User: An arginine stands out at this site on an ATP-binding sugar transporter: it sits on a strand, long and positively charged, among mostly small or uncharged neighbors. The binder is a nanobody, and I number both chains sequentially as shown.
Target: MPLPLKKAVDSLFNRCGTIGNYQGRGVLFLLIEPDEVVGVGFVKAHTDTHFMKIRMSDAPDLAVGDTIETDAVTYRVHKEPVKDIHNLVWSVDVLCN
Starting nanobody: QVQLQESGGGLVQAGGSLRLSCAASGSISSSDNVGWYRQAPGKQRELVAAILPSGTKGYANSVKGRFTISRDNAANTVYLQMNSLKPEDTAVYYCNVGSYSGRRDYDNYWGQGTQVTVSS

Modelled complex:
Amino acid sequence: MPLPLKKAVDSLFNRCGTIGNYQGRGVLFLLIEPDEVVGVGFVKAHTDTHFMKIRMSDAPDLAVGDTIETDAVTYRVHKEPVKDIHNLVWSVDVLCN
Amino acid sequence: QVQLQESGGGLVQAGGSLRLSCAASGSISSSDNVGWYRQAPGKQRELVAAILPSGTKGYANSVKGRFTISRDNAANTVYLQMNSLKPEDTAVYYCNVGSYSGRRDYDNYWGQGTQVTVSS
């Protein structure tokens, strides 16, 4: 179903997002797990590392060292966040505790 | 600016319901991040529910399907409807309003909390 880009992004996060605490604020994020089969040689680099998507409107100044806390896990931004070409979504590498 | 006061807590039997209210003394912008957090004895404060600036509502997995966050901007009030309460929901519940004014300038306003006790 085609939607305007921002509306499609918002719908995806609303349907699939996980809530986390960022700087005392609720944010939605999407967690993308690495492929275990392809990553056998890379498993050590990926065991604590996850790829996360966060809307830029929810965390406009997301930076290295920031944390996103859930009831189960705290994620820490590992590398400089990368914007998508439409400036709607952060792509981030995060480490688990 | 903003002062927050929670109310509606109390003692309730498991399976019961409570509705928490959070009255704000100052204006809450529609773009502010509003939320409910809770802290059980011996545990860290945890996010329970939030309304994000986009209007999207999010819930901790432990409360999905049982709790509903809402806000009434005209009344400057945030609500948490809590249904199907369990003893594990026993905690002090805190209202939070988060503002962002740029350059990592995050202002968080917290209420004093309201006790919710769920008996078996």
Which residues meet at the start?

Model: The arginine is the target's Arg25. The binder's Asn33 and Tyr106 pack on it, while Leu52 covers Gly26, Val27 and Leu28 on the same strand. Tyr100 and Arg104 reach the target's Asp61. All of this is modelled: structures and binding effects alike are computed, and nothing here has been measured.

User: I would be grateful to learn whether the L52F, Y59H, S99A variant is expected to keep, gain or lose binding to the target. Leu52 and Tyr59 are in or beside CDR2, and Ser99 is in CDR3.

Model: It is likely to lose binding, by a wide margin, so the starting design remains the incumbent. Leu52 packs on Gly26, Val27, Leu28 and Asp58, whereas Tyr59 only grazes Ile19 and Ser99 only grazes Arg25. The model finds no trustworthy placement for the variant, so its new contacts can't be read, nor can the blame be assigned to one change.

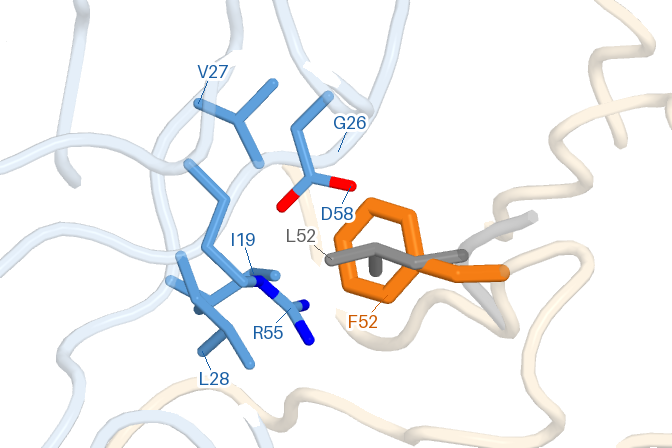
L52F in close-up, with the old side chain gray, the new one orange and target residues blue, including Gly26, Val27, Leu28 and Asp58; the variant is laid onto the earlier design's pose. Here and below, any dashes link polar atoms that lie close in one sampled model; only those that persist from model to model count as bonds in the text.

User: Any predicted binding penalty from S54T with T56G, both in CDR2?

Model: None; it's a predicted bonus, and a plain one, so both changes are carried forward. Ser54 only brushes Arg55. Thr54 packs on Asp10 and Arg55, and its side chain hydrogen-bonds with Asn14 and Arg55, while its backbone also bonds to Asn14. Gly56 gives up packing on Asn14 and Leu28. Threonine's extra methyl may help position 54 pack, but the pair shares the credit.

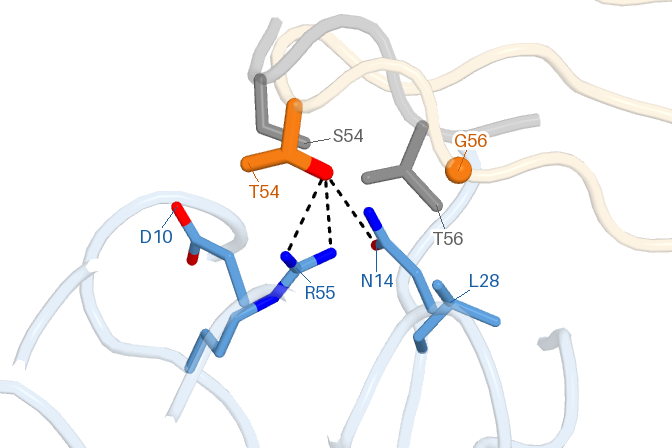
S54T and T56G beside the target's Asp10, Asn14, Leu28 and Arg55.

User: Tell me whether the A50L, Y100F, R104N variant is predicted to gain or lose affinity for the target. The first is in CDR2, the others in CDR3.

Model: It loses affinity in the prediction, and heavily; the incumbent stays. There, Ala50 packs on Ile19, Tyr100 packs on Pro60 and hydrogen-bonds with Arg25, and Arg104 has no lasting contact. The variant has no reliable modelled pose. Phenylalanine lacks the hydroxyl needed for tyrosine's bond, which may contribute, but the three changes can't be separated.

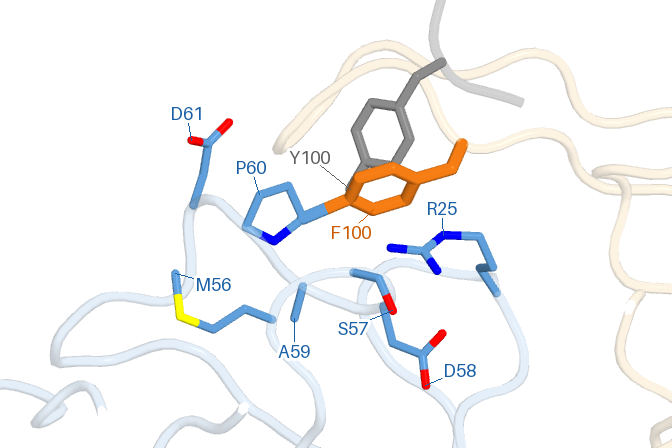
Y100F, with the target's Arg25, Asp58, Pro60 and Asp61 among the residues drawn.

User: May I ask whether the G98A, R104G, D105S variant is predicted to bind less or more avidly than the incumbent? All three changes are in CDR3.

Model: More avidly, by a plain margin, and the trio is carried forward. Gly98, Arg104 and Asp105 make no steady contact beforehand. Ala98 now packs on Arg25, Gly104 lightly meets Pro60 and Asp61, and Ser105 skims Asp61. Nearby, Asn96 gains a hydrogen bond to the backbone of Gly24, and Tyr106 gains one to the backbone of Ser57 plus packing on Pro60. Alanine's small methyl probably suits the space by Arg25, though no single change can claim the gain.

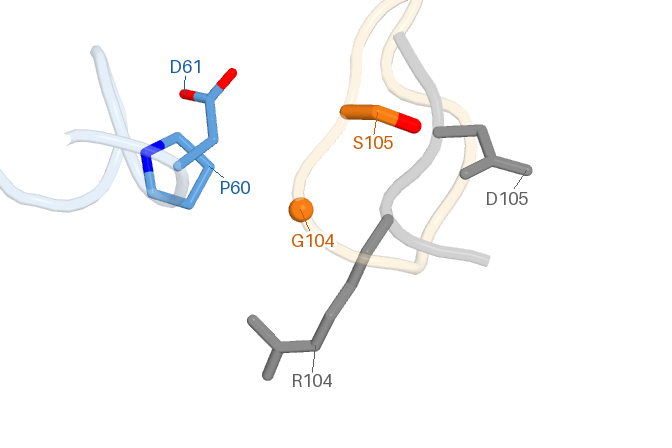
R104G and D105S near the target's Pro60 and Asp61.

User: Rate N108I, near the end of CDR3: is it predicted to help, hurt, or be neutral?

Model: It helps, plainly, in the prediction, and Ile108 joins the incumbent. Asn108 hydrogen-bonds to the backbone of Gln23; Ile108 loses that bond and merely skirts Gln23 and Gly24. Tyr37, in the framework, gains a hydrogen bond with Asn21. These contacts don't fully account for the improvement.

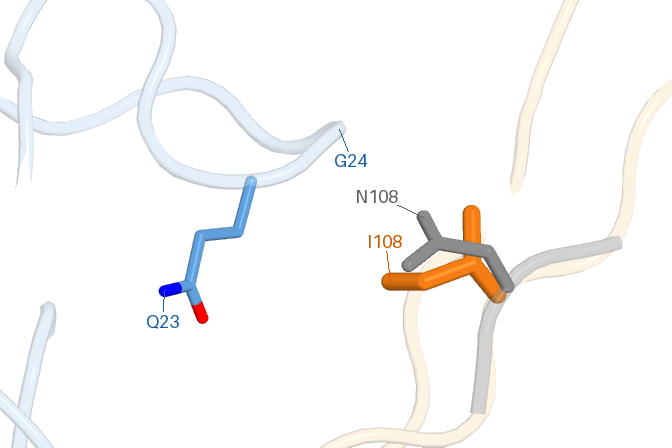
N108I beside the target's Gln23 and Gly24.

User: Choose one label for G55L, G56V, Y106E, given its predicted effect: beneficial, detrimental, or neutral. Two changes are in CDR2, the third in CDR3.

Model: Detrimental, and strongly so by prediction; the incumbent stands. Leu55 finds no steady partner, though Val56 packs on Asn14. Tyr106 had packed on Arg25 and Pro60 and bonded to the backbone of Ser57, but Glu106 only touches Arg25. Thr54 also loses its packing on Asp10 and its contacts with Arg55. Losing the aromatic ring at 106 may matter, yet the changes came together.

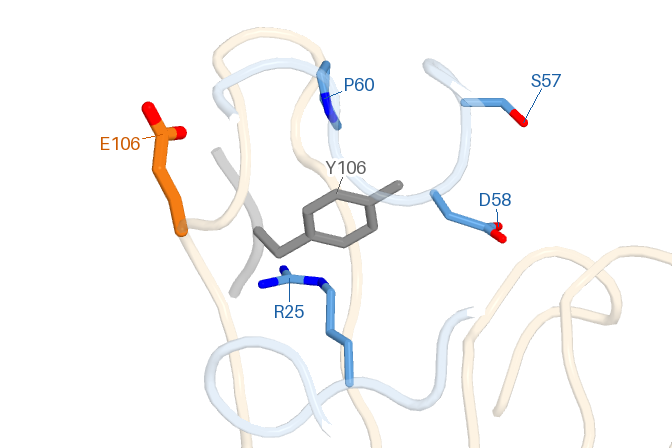
Y106E, with the target's Arg25, Ser57, Asp58 and Pro60.

User: Is the G58A, Y100H variant expected to keep, gain or lose binding? One change is in CDR2, the other in CDR3.

Model: It is likely to lose binding, by a plain margin, so neither change is kept. Gly58 only grazes Ile19, whereas Ala58 packs on it. His100 merely touches Pro60, where Tyr100 packs. Elsewhere, Leu52 loses Val27, Thr54 loses its side-chain bond with Asn14, and Asn61 loses its backbone bond to Asp71. Histidine's smaller ring may cover Pro60 less well, but this pair leaves the cause open.

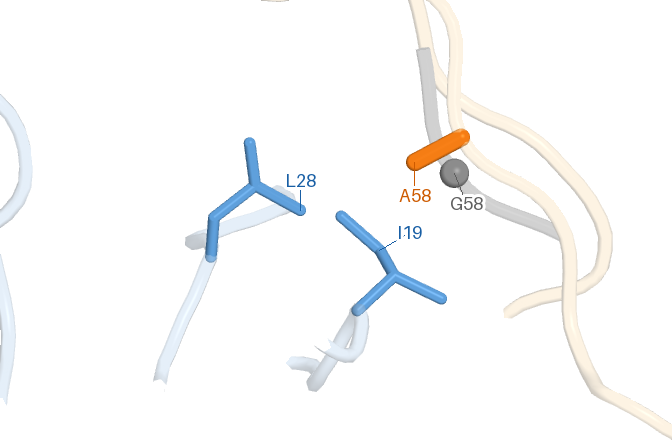
G58A beside the target's Ile19 and Leu28.

User: Any predicted binding penalty from G104E, in CDR3?

Model: None, and no bonus either: the prediction is about level, and the incumbent keeps Gly104. The glycine lightly touches Pro60 and Asp61, while Glu104 packs on both. Putting a negative charge beside the negative Asp61 may cancel what the added packing offers.

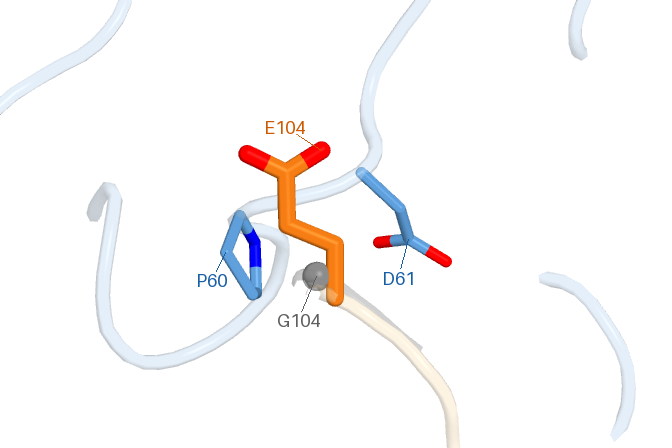
G104E beside the target's Pro60 and Asp61.

User: Does Y106R, in CDR3, gain or lose affinity in the prediction?

Model: It loses affinity, plainly, and Tyr106 stays in the incumbent. The tyrosine packs on Arg25 and Pro60 and bonds to the backbone of Ser57; Arg106 keeps no steady contact. New contacts appear elsewhere, including Tyr100 packing on Asp58 and a backbone bond from Gly104 to Arg25, but they don't make up the difference. Like glutamate, arginine lacks tyrosine's aromatic ring, a likely part of the loss.

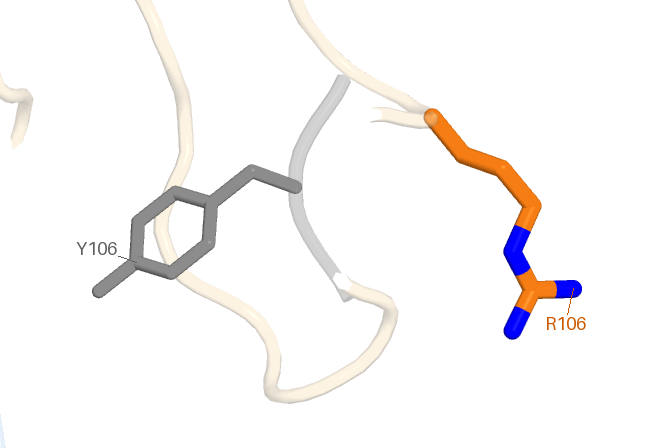
Y106R, with the old binder laid onto the new pose and no target residue close enough to be drawn.

User: Is the L52N variant, changed in CDR2, predicted to bind less or more avidly than the incumbent?

Model: About equally avidly, so Leu52 is retained. Leucine packs on Gly26, Val27 and Leu28. Asn52 still packs on the last two, and its side chain hydrogen-bonds with Arg55 and to the backbone of Gly26 and Leu28. Asn33, however, loses its packing on Arg25. The new polar contacts probably offset the lost greasy ones.

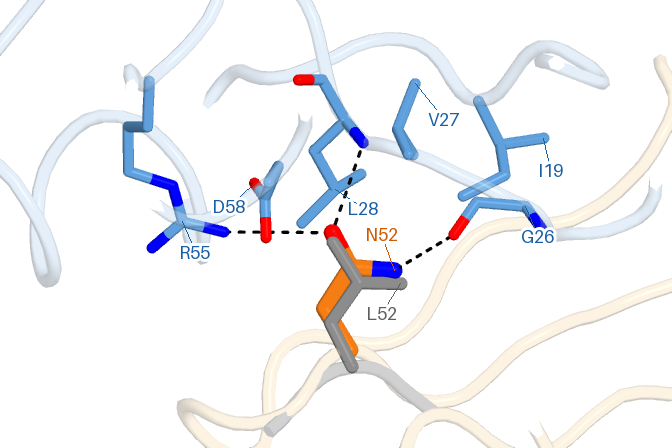
L52N, with the target's Gly26, Val27, Leu28 and Arg55 among the residues drawn.

User: Rate T54N, also in CDR2: predicted to help, hurt, or be neutral?

Model: Neutral, as far as the prediction can tell, and Thr54 remains. It packs on Asp10 and Arg55 and hydrogen-bonds with Asn14 and Arg55. Asn54 concentrates on Asp10 instead, packing on it and forming a hydrogen bond. Asparagine's polar side chain suits that charged partner, which may compensate for the contacts it gives up.

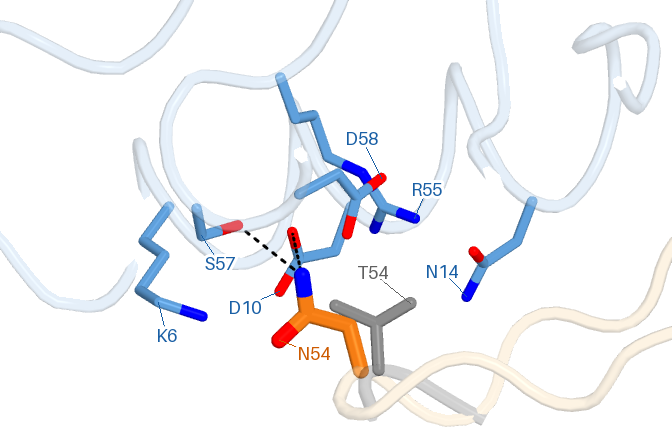
T54N, with the target's Asp10, Asn14 and Arg55 among the residues drawn.

User: Choose one label for the predicted effect of S105Y, in CDR3: beneficial, detrimental, or neutral.

Model: Neutral, with the prediction about level, so Ser105 stays. Neither the serine nor the much larger tyrosine holds a steady contact with the target. That probably explains why the change matters so little.

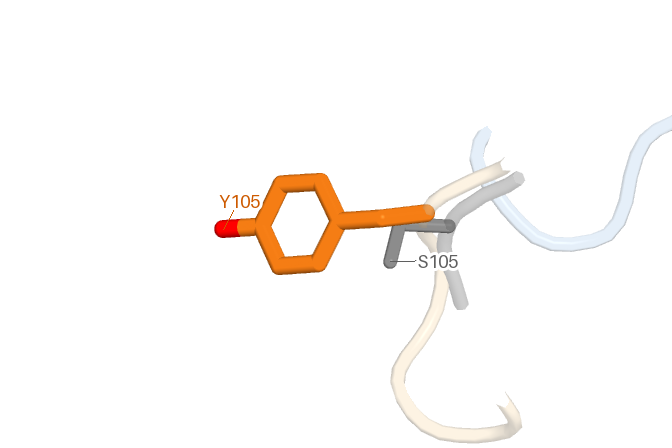
S105Y, with no target residue close enough to be drawn.

User: Now G58A alone, in CDR2. Is it expected to keep, gain or lose binding?

Model: It is likely to lose binding, by a plain margin, and the incumbent keeps Gly58. Ala58 packs on Ile19, where glycine only skims it, but the neighbors pay: Leu47 loses Gly20, Ala50 loses Ile19, and Leu52 loses Val27. Even one added methyl may crowd this spot and shift the residues around it.

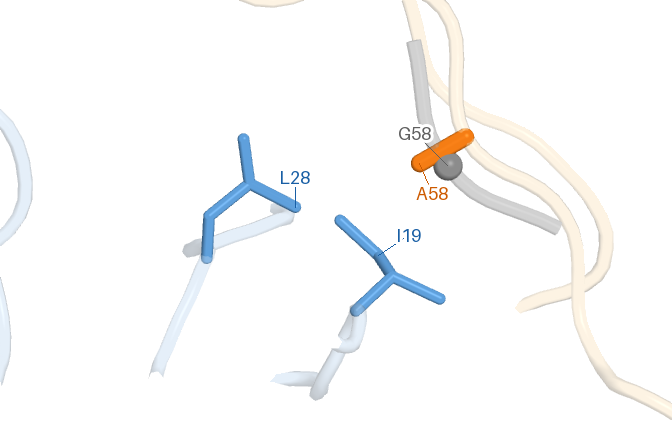
G58A on its own, beside the target's Ile19 and Leu28.

User: Any predicted binding penalty from L52F alone?

Model: Yes, a plain penalty, so Leu52 stays. Phe52 keeps leucine's packing on Gly26, Val27 and Leu28 and even adds Asp58. Meanwhile Asn33 loses its packing on Arg25, Ala50 on Ile19, and Thr54 on Arg55. The bulkier ring probably displaces its neighbors.

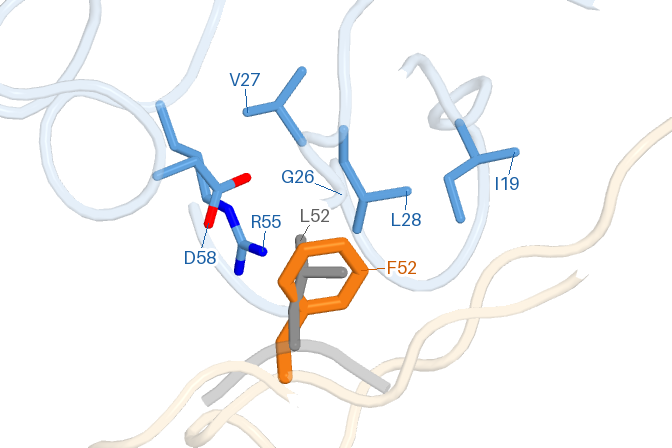
L52F on its own, with the target's Gly26, Val27, Leu28 and Asp58 among the residues drawn.

User: Does the G58V, Y106E variant, spanning CDR2 and CDR3, gain or lose affinity in the prediction?

Model: It loses affinity, by a large margin, and the incumbent is unchanged. Gly58 has only a light touch on Ile19, while Tyr106 supplies packing on Arg25 and Pro60 and the bond to the backbone of Ser57. No dependable pose emerges, so the replacements' contacts are unknown. Valine's bulk and the missing aromatic ring are both plausible causes.

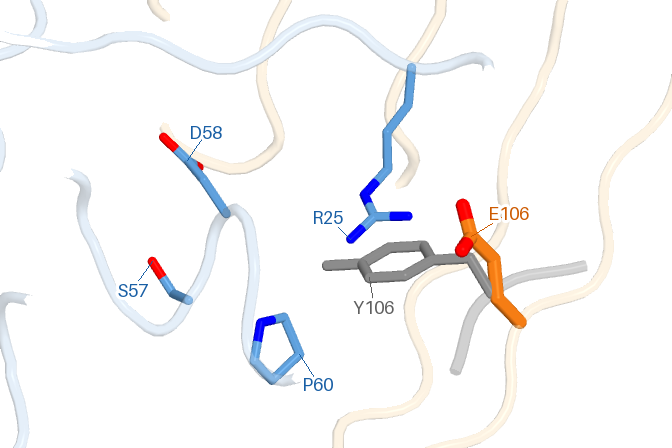
Y106E laid onto the earlier design's pose, with the target's Arg25, Ser57, Asp58 and Pro60.

User: Is the N33D, G58V, N96T variant predicted to bind less or more avidly than the incumbent? The changes fall in CDR1, CDR2 and CDR3, in that order.

Model: Far less avidly, so all three are dropped. Asn33 packs on Arg25 and bonds to the backbone of Gly26; Asn96 bonds to the backbone of Gly24; Gly58 barely meets Ile19. The variant's own pose is too uncertain to interpret. Threonine's shorter side chain may not replace Asn96's bond, but the individual effects remain unresolved.

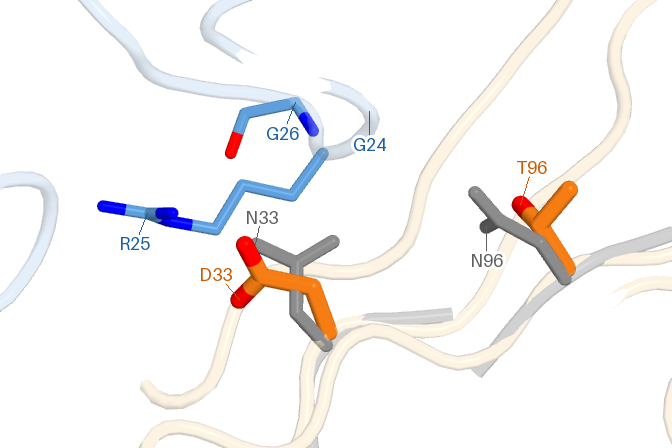
N33D and N96T laid onto the earlier design's pose, with the target's Gly24, Arg25 and Gly26.

User: Rate T54S, G58P, G104R, two changes in CDR2 and one in CDR3: predicted to help, hurt, or be neutral?

Model: It hurts, plainly, in the prediction, and the incumbent holds. Ser54 keeps only a hydrogen bond with Arg55. Pro58 packs on Ile19 and Leu28, and Arg104 packs on Asp61 and bonds to the backbone of Asp61 and Leu62. Against those gains, Leu47 loses Gly20, Ala50 loses Ile19, and Asn61 loses its backbone bond to Asp71. Serine's missing methyl may weaken position 54, but the mixture hides each share.

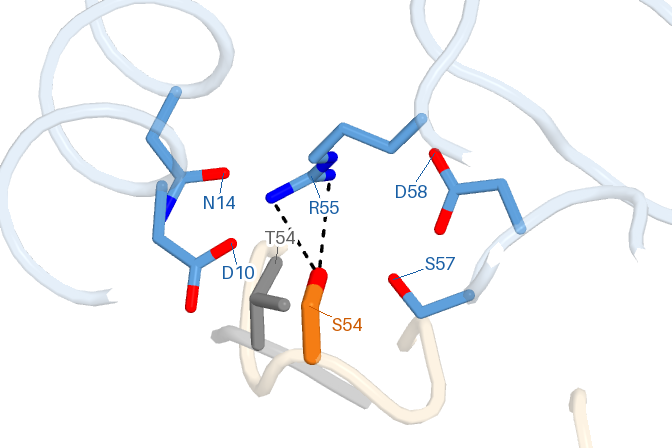
T54S, with the target's Asp10, Asn14 and Arg55 among the residues drawn.

User: Choose one label for the predicted effect of T54E, K57Y, A98D: beneficial, detrimental, or neutral. The first two are in CDR2, the last in CDR3.

Model: Detrimental, by a large margin, so the incumbent stays as it is. Thr54 has its contacts with Asp10, Asn14 and Arg55, Lys57 just reaches Leu28, and Ala98 packs on Arg25. The model can't place this variant with confidence. Glutamate would bring a negative charge near the negative Asp10, one possible cause among three changes.

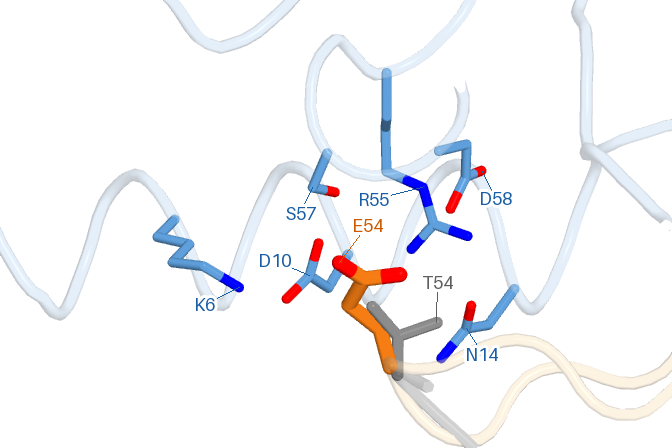
T54E laid onto the earlier design's pose, with the target's Asp10, Asn14 and Arg55 among the residues drawn.

User: Is the Y59F variant, changed just after CDR2's glycine at 58, expected to keep, gain or lose binding?

Model: It is likely to keep it, at about the same level, and Tyr59 remains. Both side chains only graze Ile19. The lost hydroxyl has no recorded bond to the target, which fits the flat result.

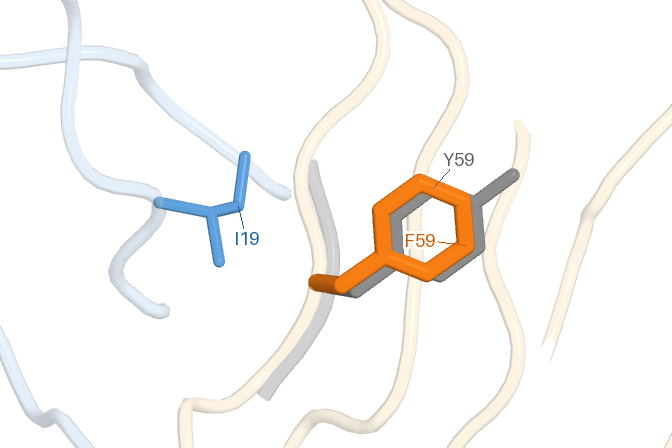
Y59F beside the target's Ile19.

User: Which design does that leave as the overall best?

Model: The incumbent carrying S54T, T56G, G98A, R104G, D105S and N108I, predicted to bind far better than the start.
Final nanobody: QVQLQESGGGLVQAGGSLRLSCAASGSISSSDNVGWYRQAPGKQRELVAAILPTGGKGYANSVKGRFTISRDNAANTVYLQMNSLKPEDTAVYYCNVASYSGRGSYDIYWGQGTQVTVSS

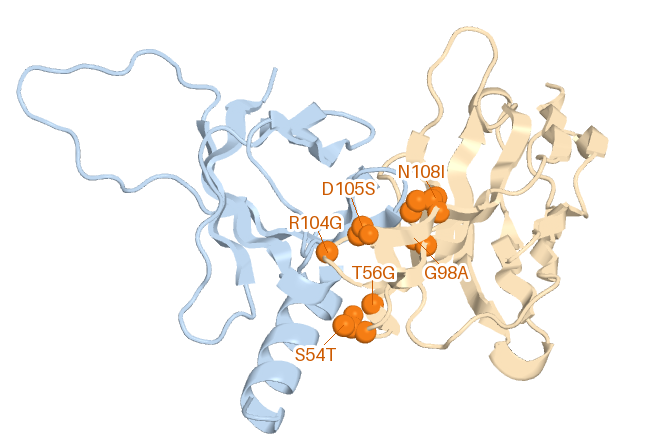
The whole final complex, with the target pale blue, the binder pale orange, and the side chains that differ from the start shown as orange spheres.

User: So what does this target want from a binder?

Model: Around Arg25 and Pro60, the predictions favor an aromatic side chain at binder position 106. Tyr106 also bonds to the backbone of Ser57; arginine is worse there on its own, and glutamate appears only in losing combinations. Tyr100 packs on Pro60 too, but phenylalanine and histidine were tried there only alongside other changes. Small Ala98 fits against Arg25, though its benefit is shared with two other changes.

Along the strand from Gly26 to Leu28, position 52 wants a mid-sized side chain. Leucine and asparagine come out level, while phenylalanine costs binding. Near Asp10, Asn14 and Arg55, threonine or asparagine serves at 54; serine and glutamate there sit only in losing mixtures, so their own effects are uncertain. Glycine is favored at 58: alanine alone is worse, and valine and proline occur only in losing combinations.

Asn33 and Asn96 bond to the target's backbone at Gly26 and Gly24, so they are sensible to keep, though their replacements were never tested separately. Isoleucine is favored over asparagine at 108, for reasons the contacts leave unclear. Positions 59, 104 and 105 each accept at least one substitution with little predicted change, which makes them poor places to seek large gains. Above all, avoid adding bulk at 52 or 58 for one more contact: the predictions suggest that neighboring contacts pay for it.